# Substitutions in a minibinder against a Brevibacillus DUF4236 protein

The target was a DUF4236 domain-containing protein from Brevibacillus, possibly a single domain of the full protein. Its binding site comprised β-strands rich in aromatic residues, together with neighbouring loops.

Target sequence: MSKFSFTGSFSYRSAGKKFLLFVPKGVGGTFAISNNSRRSFVLILDGIKEFSVKPYSIARIGIASPGFPTRISIQTRGAARGSFIYQQNQQK

Starting design, a helical minibinder of 77 residues: SLMIRRARRRILRTVRRAEITEFEIAMAFLRLHIRVVREVPDGPERSRQLQEVFRLYLEVMAAFDRVERRRAGLPPQ

Folding the sequences together gives this model.
């Protein structure tokens, strides 16, 4: 199923929009992010949609291949930490 | 950064020679993400380098589109 997976972690000390990764044009897959901190943050697919991620919770989303790259960021309100995984798959 | 500059040179060369597909470009950029995350400590510098990778992706795709237009007999943009 998945041909490629990419994991990362983050530990930010301040509020703001933090860039995590982009998904290239023509590539689909799944993205999961874990909020390992006491504050919620917003997961942003730039120009597409936004999701609140509750403290100590995981969000999972599908990434379509819409013909332009998808930038994935989080909007933090203060210190935030966690991890994510992107799993590429060509069936979408 | 030196890692990104070397990747730029390598990838643009293969694009200009029409030796790489759009999907292969995408995979090269996903691998470059992994290298930055692995080699650059978490913090502002990592964020800056990831933005640089994204800007390079846009540059490479513009070059790819120019090559594809030329091979299709379309005027340059």
């Amino acid at each position: 199923m998945s041909k490629f997976s990419f994991t990362g972690s983050f530990s930010y000390r301040s509020a703001g929009k933090k860039f995590l990764l982009f998904v290239p044009k023509g590539v689909g897959g799944t993205f999961a992010i874990s909020n390992n901190s006491r504050r919620s943050f917003v997961l942003i697919l730039d120009g597409i949609k936004e999701f609140s991620v509750k403290p100590y919770s995981i969000a999972r989303i599908g990434i379509a291949s819409p013909g332009f790259p998808t930038r994935i960021s989080i909007q933090t309100r203060g210190a935030a930490r966690g991890s994510f995984i992107y799993q590429q798959n060509q069936q979408k | 950064s030196l890692m990104i500059r070397r990747a730029r040179r390598r990838i643009l060369r293969t694009v200009r020679r029409a030796e790489i597909t759009e999907f292969e470009i995408a995979m090269a950029f996903l691998r470059l993400h992994i290298r930055v995350v692995r080699e650059v400590p978490d913090g502002p510098e990592r964020s800056r380098q990831l933005q640089e990778v994204f800007r390079l992706y846009l540059e490479v795709m513009a070059a790819f589109d120019r090559v594809e237009r030329r091979r299709a007999g379309l005027p340059p943009q």

All structures and changes in binding described here were computed, and none was measured. Each design was made from the best one so far, called the working design, and compared with it. Residues belong to the binder unless identified as the target's.

## The loop around target P24

Y57F ranked far lower than the starting design. In helix 3, Y57 had rested against target F22, P24 and P69 and formed a hydrogen bond to the backbone of target K25. Phenylalanine keeps the ring but lacks the hydroxyl, which suggested that this bond helped anchor the binder. The variant could not be placed reliably on the target, and Y57 was retained.

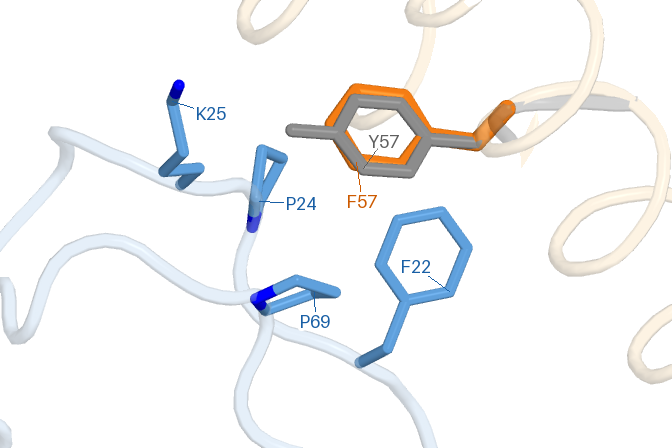
Y57F overlaid on the earlier pose beside target F22, P24, K25 and P69, with the old side chain gray, the new one orange and target residues blue. Only one of the repeated predictions is pictured each time, with dashes for its possible hydrogen bonds; a bond that most other predictions lack is treated as absent in the text.

With A26F/R46K, predicted binding was much weaker. A26 in helix 2 had sat against target P24, and R46 in helix 3 had hydrogen-bonded to the backbone of target S9. A phenyl ring may have crowded the loop, and the shorter lysine may have missed the backbone. No dependable pose emerged, and the two effects could not be separated.

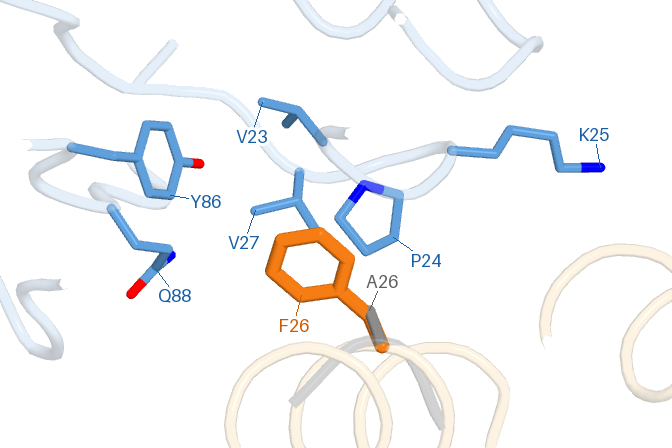
A26F superimposed on the earlier pose near target P24, K25, V27 and Y86.

## The aromatic strands and their margins

I34A produced a large increase in predicted affinity and became the working design. In helix 2, isoleucine had contacted target F4 and F6, whereas alanine reached only target F6, and V37 lost its own contact with that ring. These losses did not explain the gain. Possibly the smaller, helix-favouring alanine relieved crowding against the aromatic surface.

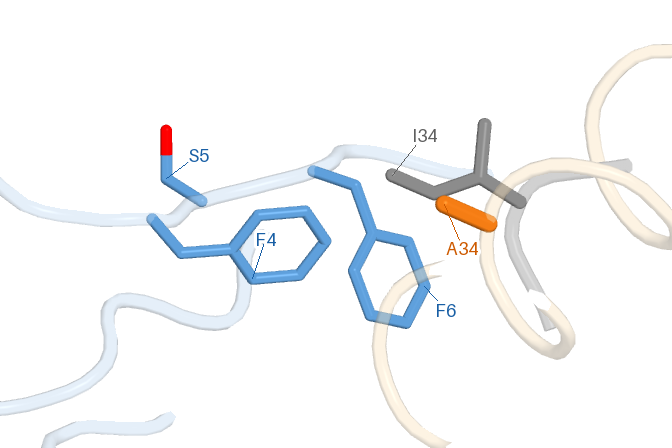
I34A beside target F4, S5 and F6.

P44D left predicted binding about the same. Near the start of helix 3, proline had made no consistent contact, while aspartate formed a salt bridge with target K18. S47 also gained a hydrogen bond to the backbone of target F19, and L50 reached target L20. The cost of removing water from the charged groups may have offset these additions, and the substitution was not kept.

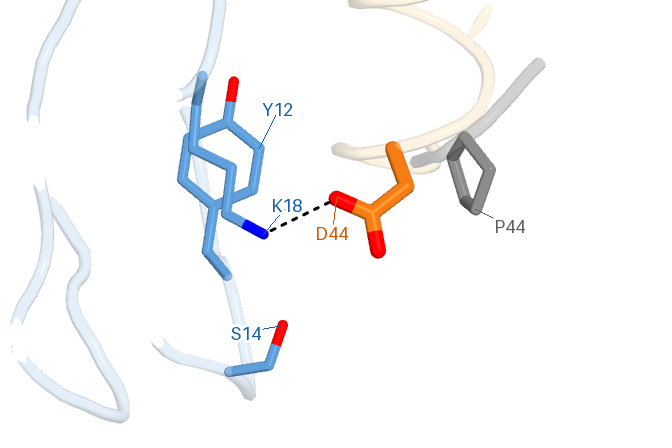
P44D with target Y12, S14 and K18.

F54W also ranked about level with the working design and was set aside. Tryptophan met the same target residues as phenylalanine had from this helix 3 position: F19, F22, P69 and R71. Binder F23 and A26 gained contact with target V27. The site appeared to accept a larger ring without benefiting from it.

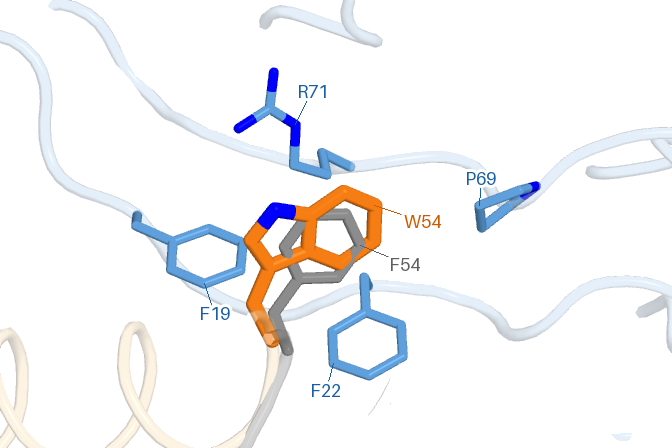
F54W among target F19, F22, P69 and R71.

Predicted binding was stronger with G43S/L50M, and both substitutions joined I34A in the working design. Glycine at the start of helix 3 had made no lasting contact, but serine lay against target F10, S11 and Y12 and hydrogen-bonded to the backbone of target S11, taking over contacts from D42. P44 now touched target Y12, S47 hydrogen-bonded to it, and V37 returned to target F6. M50 contacted target F19 as leucine had. The rearrangement pointed to serine as a likely contributor, although neither substitution was tested alone.

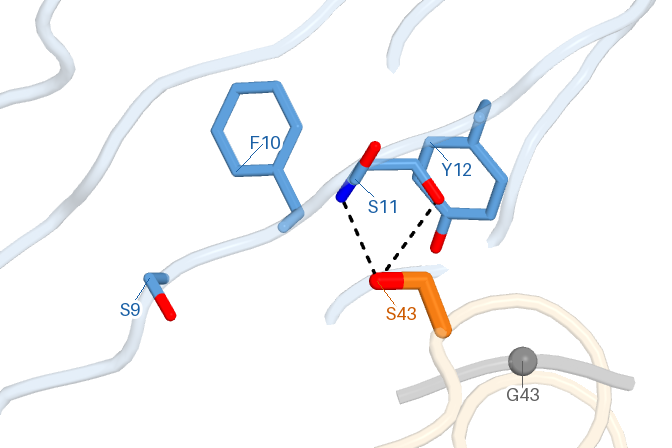
G43S alongside target S9, F10, S11 and Y12.

A26G/S47R sharply decreased predicted affinity. Without the alanine methyl group, G26 only grazed target P24 and V27, and glycine may also have loosened helix 2. R47 lay against target Y12 but lost serine's hydrogen bonds to that residue and to the backbone of target F19, while bringing a positive charge near target K18. S43 also lost its backbone hydrogen bond and its contact with target F10. Either substitution could have been responsible, and neither was kept.

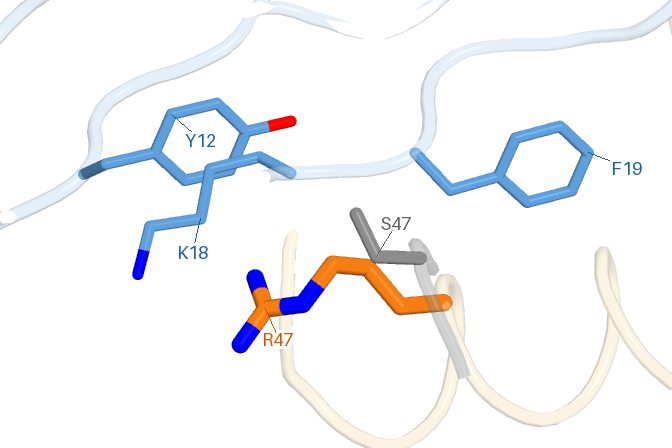
S47R near target Y12, K18 and F19.

P44D, now in the design containing S43 and M50, again left predicted affinity essentially unchanged. Aspartate preserved proline's contact with target Y12 and added the salt bridge to target K18. This charge pair thus offered no clear advantage in either setting, and P44 stayed.

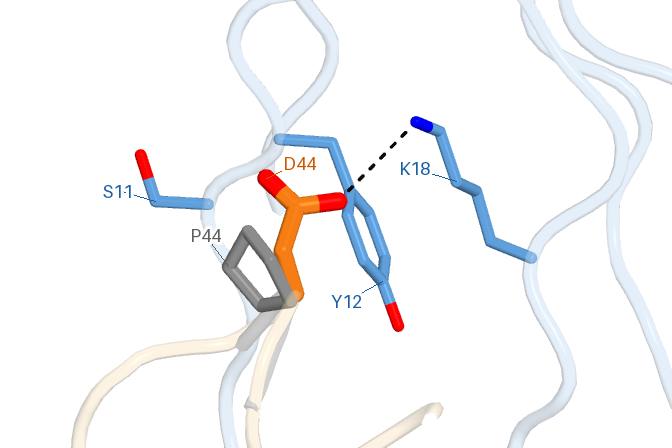
P44D beside target S11, Y12 and K18.

## Helix 2 and the start of helix 3

F23R made no appreciable difference to the ranking and was not carried forward. Phenylalanine had only brushed target Q88 and Q90, and arginine made similarly slight contact with target Q91, while M27 gained contact with target Q88. Such tolerance of a change from aromatic to charged was consistent with a position on the rim of the interface.

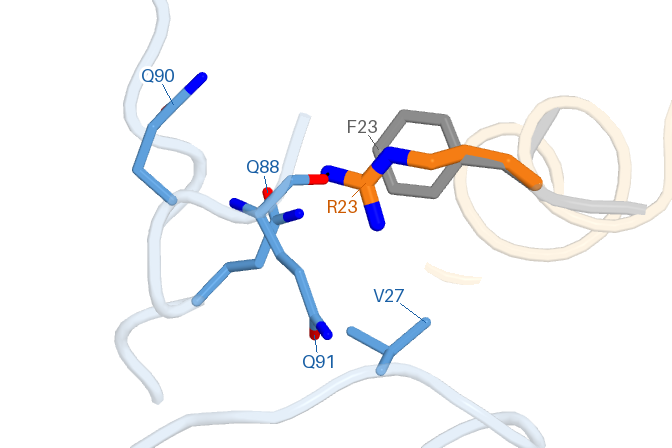
F23R with target V27, Q88, Q90 and Q91.

R31F/S43Y ranked lower than the working design. Position 31 in helix 2 contacted target F4 with either side chain. Y43 reached target Y12 and K18 but gave up serine's interactions with target F10 and S11, where D42 stepped back in. P44 and S47 lost their respective contact and hydrogen bond with target Y12. The bulky ring may have displaced the start of helix 3, though a cost from R31F could not be excluded.

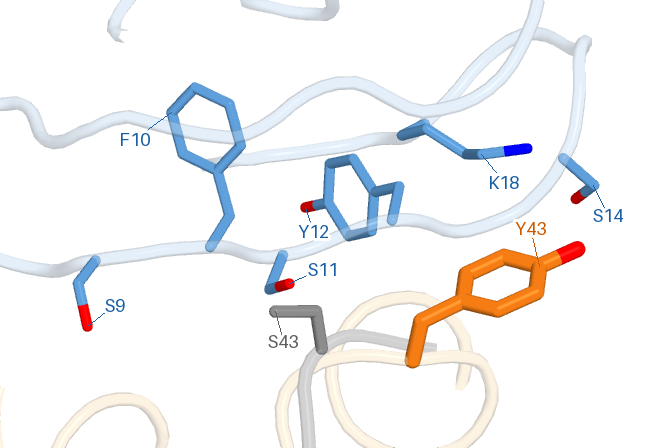
S43Y beside target F10, S11, Y12 and K18.

Predicted binding became far weaker with L30G/V37L. L30 had nestled among target F4, P24, Y86 and Q88, whereas glycine scarcely reached target F4 and F6. L37 kept valine's contact with target F6 and extended to target G8 and F84, but R31 left target F4 and S43 lost its backbone hydrogen bond. Emptying a central hydrophobic site was the likelier cause, although the pairing left this unproven.

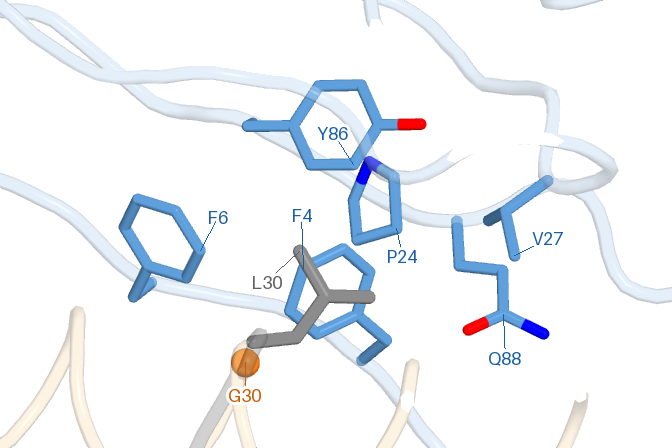
L30G among target F4, F6, P24, Y86 and Q88.

For M27I/H33F, predicted affinity decreased. Position 27 shifted its contact from target F4 to target Q88. H33 had touched target F6, L21 and F22 while hydrogen-bonding to the backbone of target F22. Phenylalanine additionally reached target F19 and L20 but could not form that bond, and S43 drew away from target F10 and S11. Broader hydrophobic contact may have been a poor exchange for the hydrogen bond, though M27I could also have contributed.

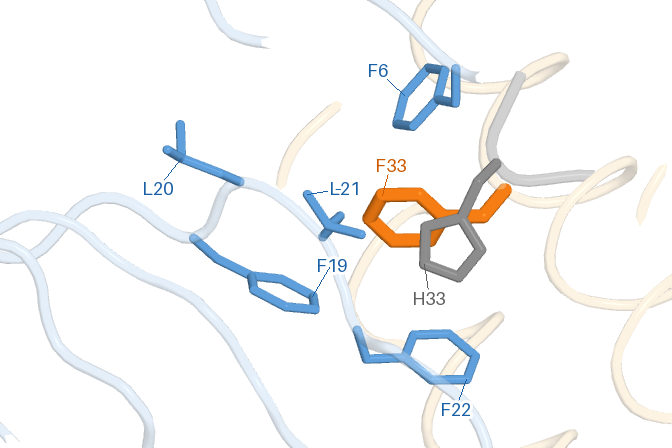
H33F with target F6, F19, L20, L21 and F22.

A26L alone ranked far lower. Alanine had fitted against target P24, but with leucine no reliable bound arrangement was found. Together with the earlier designs containing phenylalanine or glycine here, this suggested a space suited to a methyl group and little more. The working design remained unchanged.

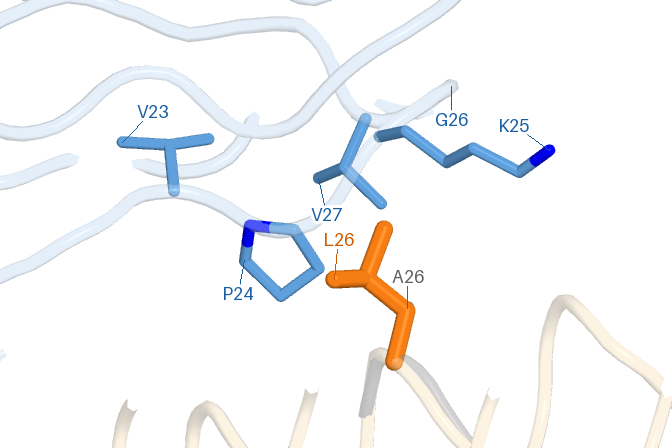
A26L overlaid on the earlier pose beside target V23, P24, K25, G26 and V27.

## Helices 3 and 1

S43D/M61W weakened predicted binding. D43 contacted target Y12, hydrogen-bonded with target R13 and formed a salt bridge to target K18, but abandoned serine's interactions with target F10 and S11. The P44 contact and S47 hydrogen bond to target Y12 also disappeared. Further along helix 3, W61 leaned on target K25, which methionine had only skimmed, and the salt bridge from E22 to that lysine was lost. Both substitutions may have displaced better interactions than they supplied, and neither was kept.

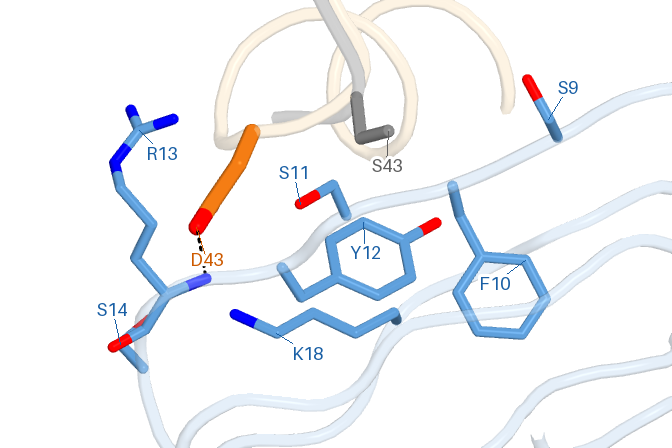
S43D near target F10, S11, Y12, R13 and K18.

T14L ranked about the same as the working design and was not adopted. Neither threonine nor leucine made sustained contact with the target from this helix 1 position, so the added hydrophobic surface presumably had nothing on the target to engage.

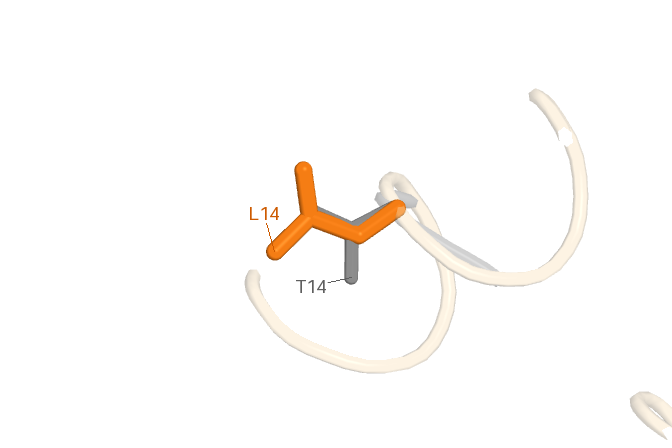
T14L, with no target residue close enough to be drawn.

Predicted affinity fell with R31F/S43V, which was also discarded. F31 kept arginine's contact with target F4. Valine, branched and lacking a hydroxyl, touched only target Y12 and lost the hydrogen bond to the backbone of target S11. Once more the P44 contact and S47 hydrogen bond to target Y12 were lost. Every replacement of S43 shared this pattern, suggesting a preference for serine, although each came with a second substitution.

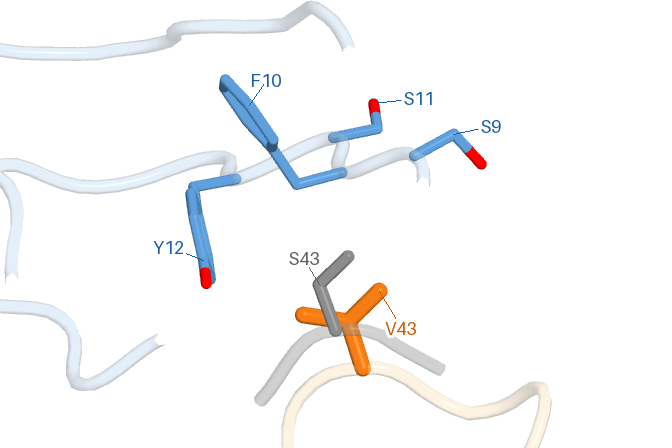
S43V alongside target S9, F10, S11 and Y12.

## The interface as a whole

The best design carried I34A/G43S/L50M. It ranked far higher than the starting design, and its interface was predicted with confidence.

Final sequence: SLMIRRARRRILRTVRRAEITEFEIAMAFLRLHARVVREVPDSPERSRQMQEVFRLYLEVMAAFDRVERRRAGLPPQ

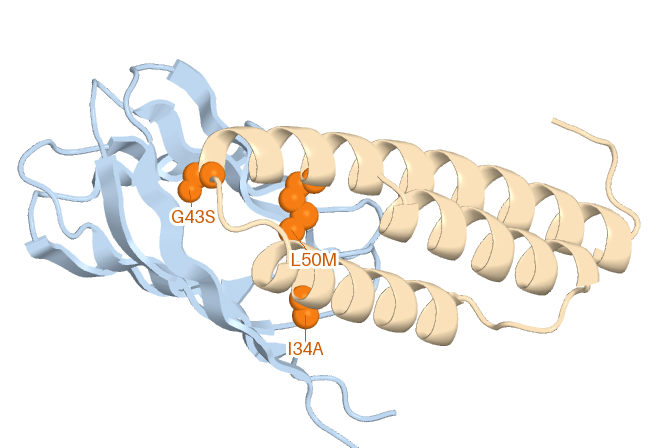
The final complex, with the target pale blue, the binder pale orange and the side chains that differ from the start shown as orange spheres.

The predictions favoured a binder that covered the target's aromatic strands with closely fitted side chains and hydrogen-bonded to its backbone. On helix 2, this meant alanine at 26 against target P24, leucine at 30 between target F4 and Y86, histidine at 33 bonding to the backbone of target F22, and alanine at 34 over target F6. On helix 3, it meant tyrosine at 57 bonding to the backbone of target K25, with phenylalanine or tryptophan accepted at 54. Serine at 43, bonded to the backbone of target S11, was favoured together with methionine at 50 against target F19.

The predictions argued most directly against extra bulk at 26 or 34 and against removing the Y57 hydroxyl. Paired substitutions also cautioned against glycine at 26 or 30, replacing H33 or S43, and placing a positive charge at 47 near target K18. A salt bridge from position 44 and the peripheral substitutions at 14 and 23 brought no predicted benefit.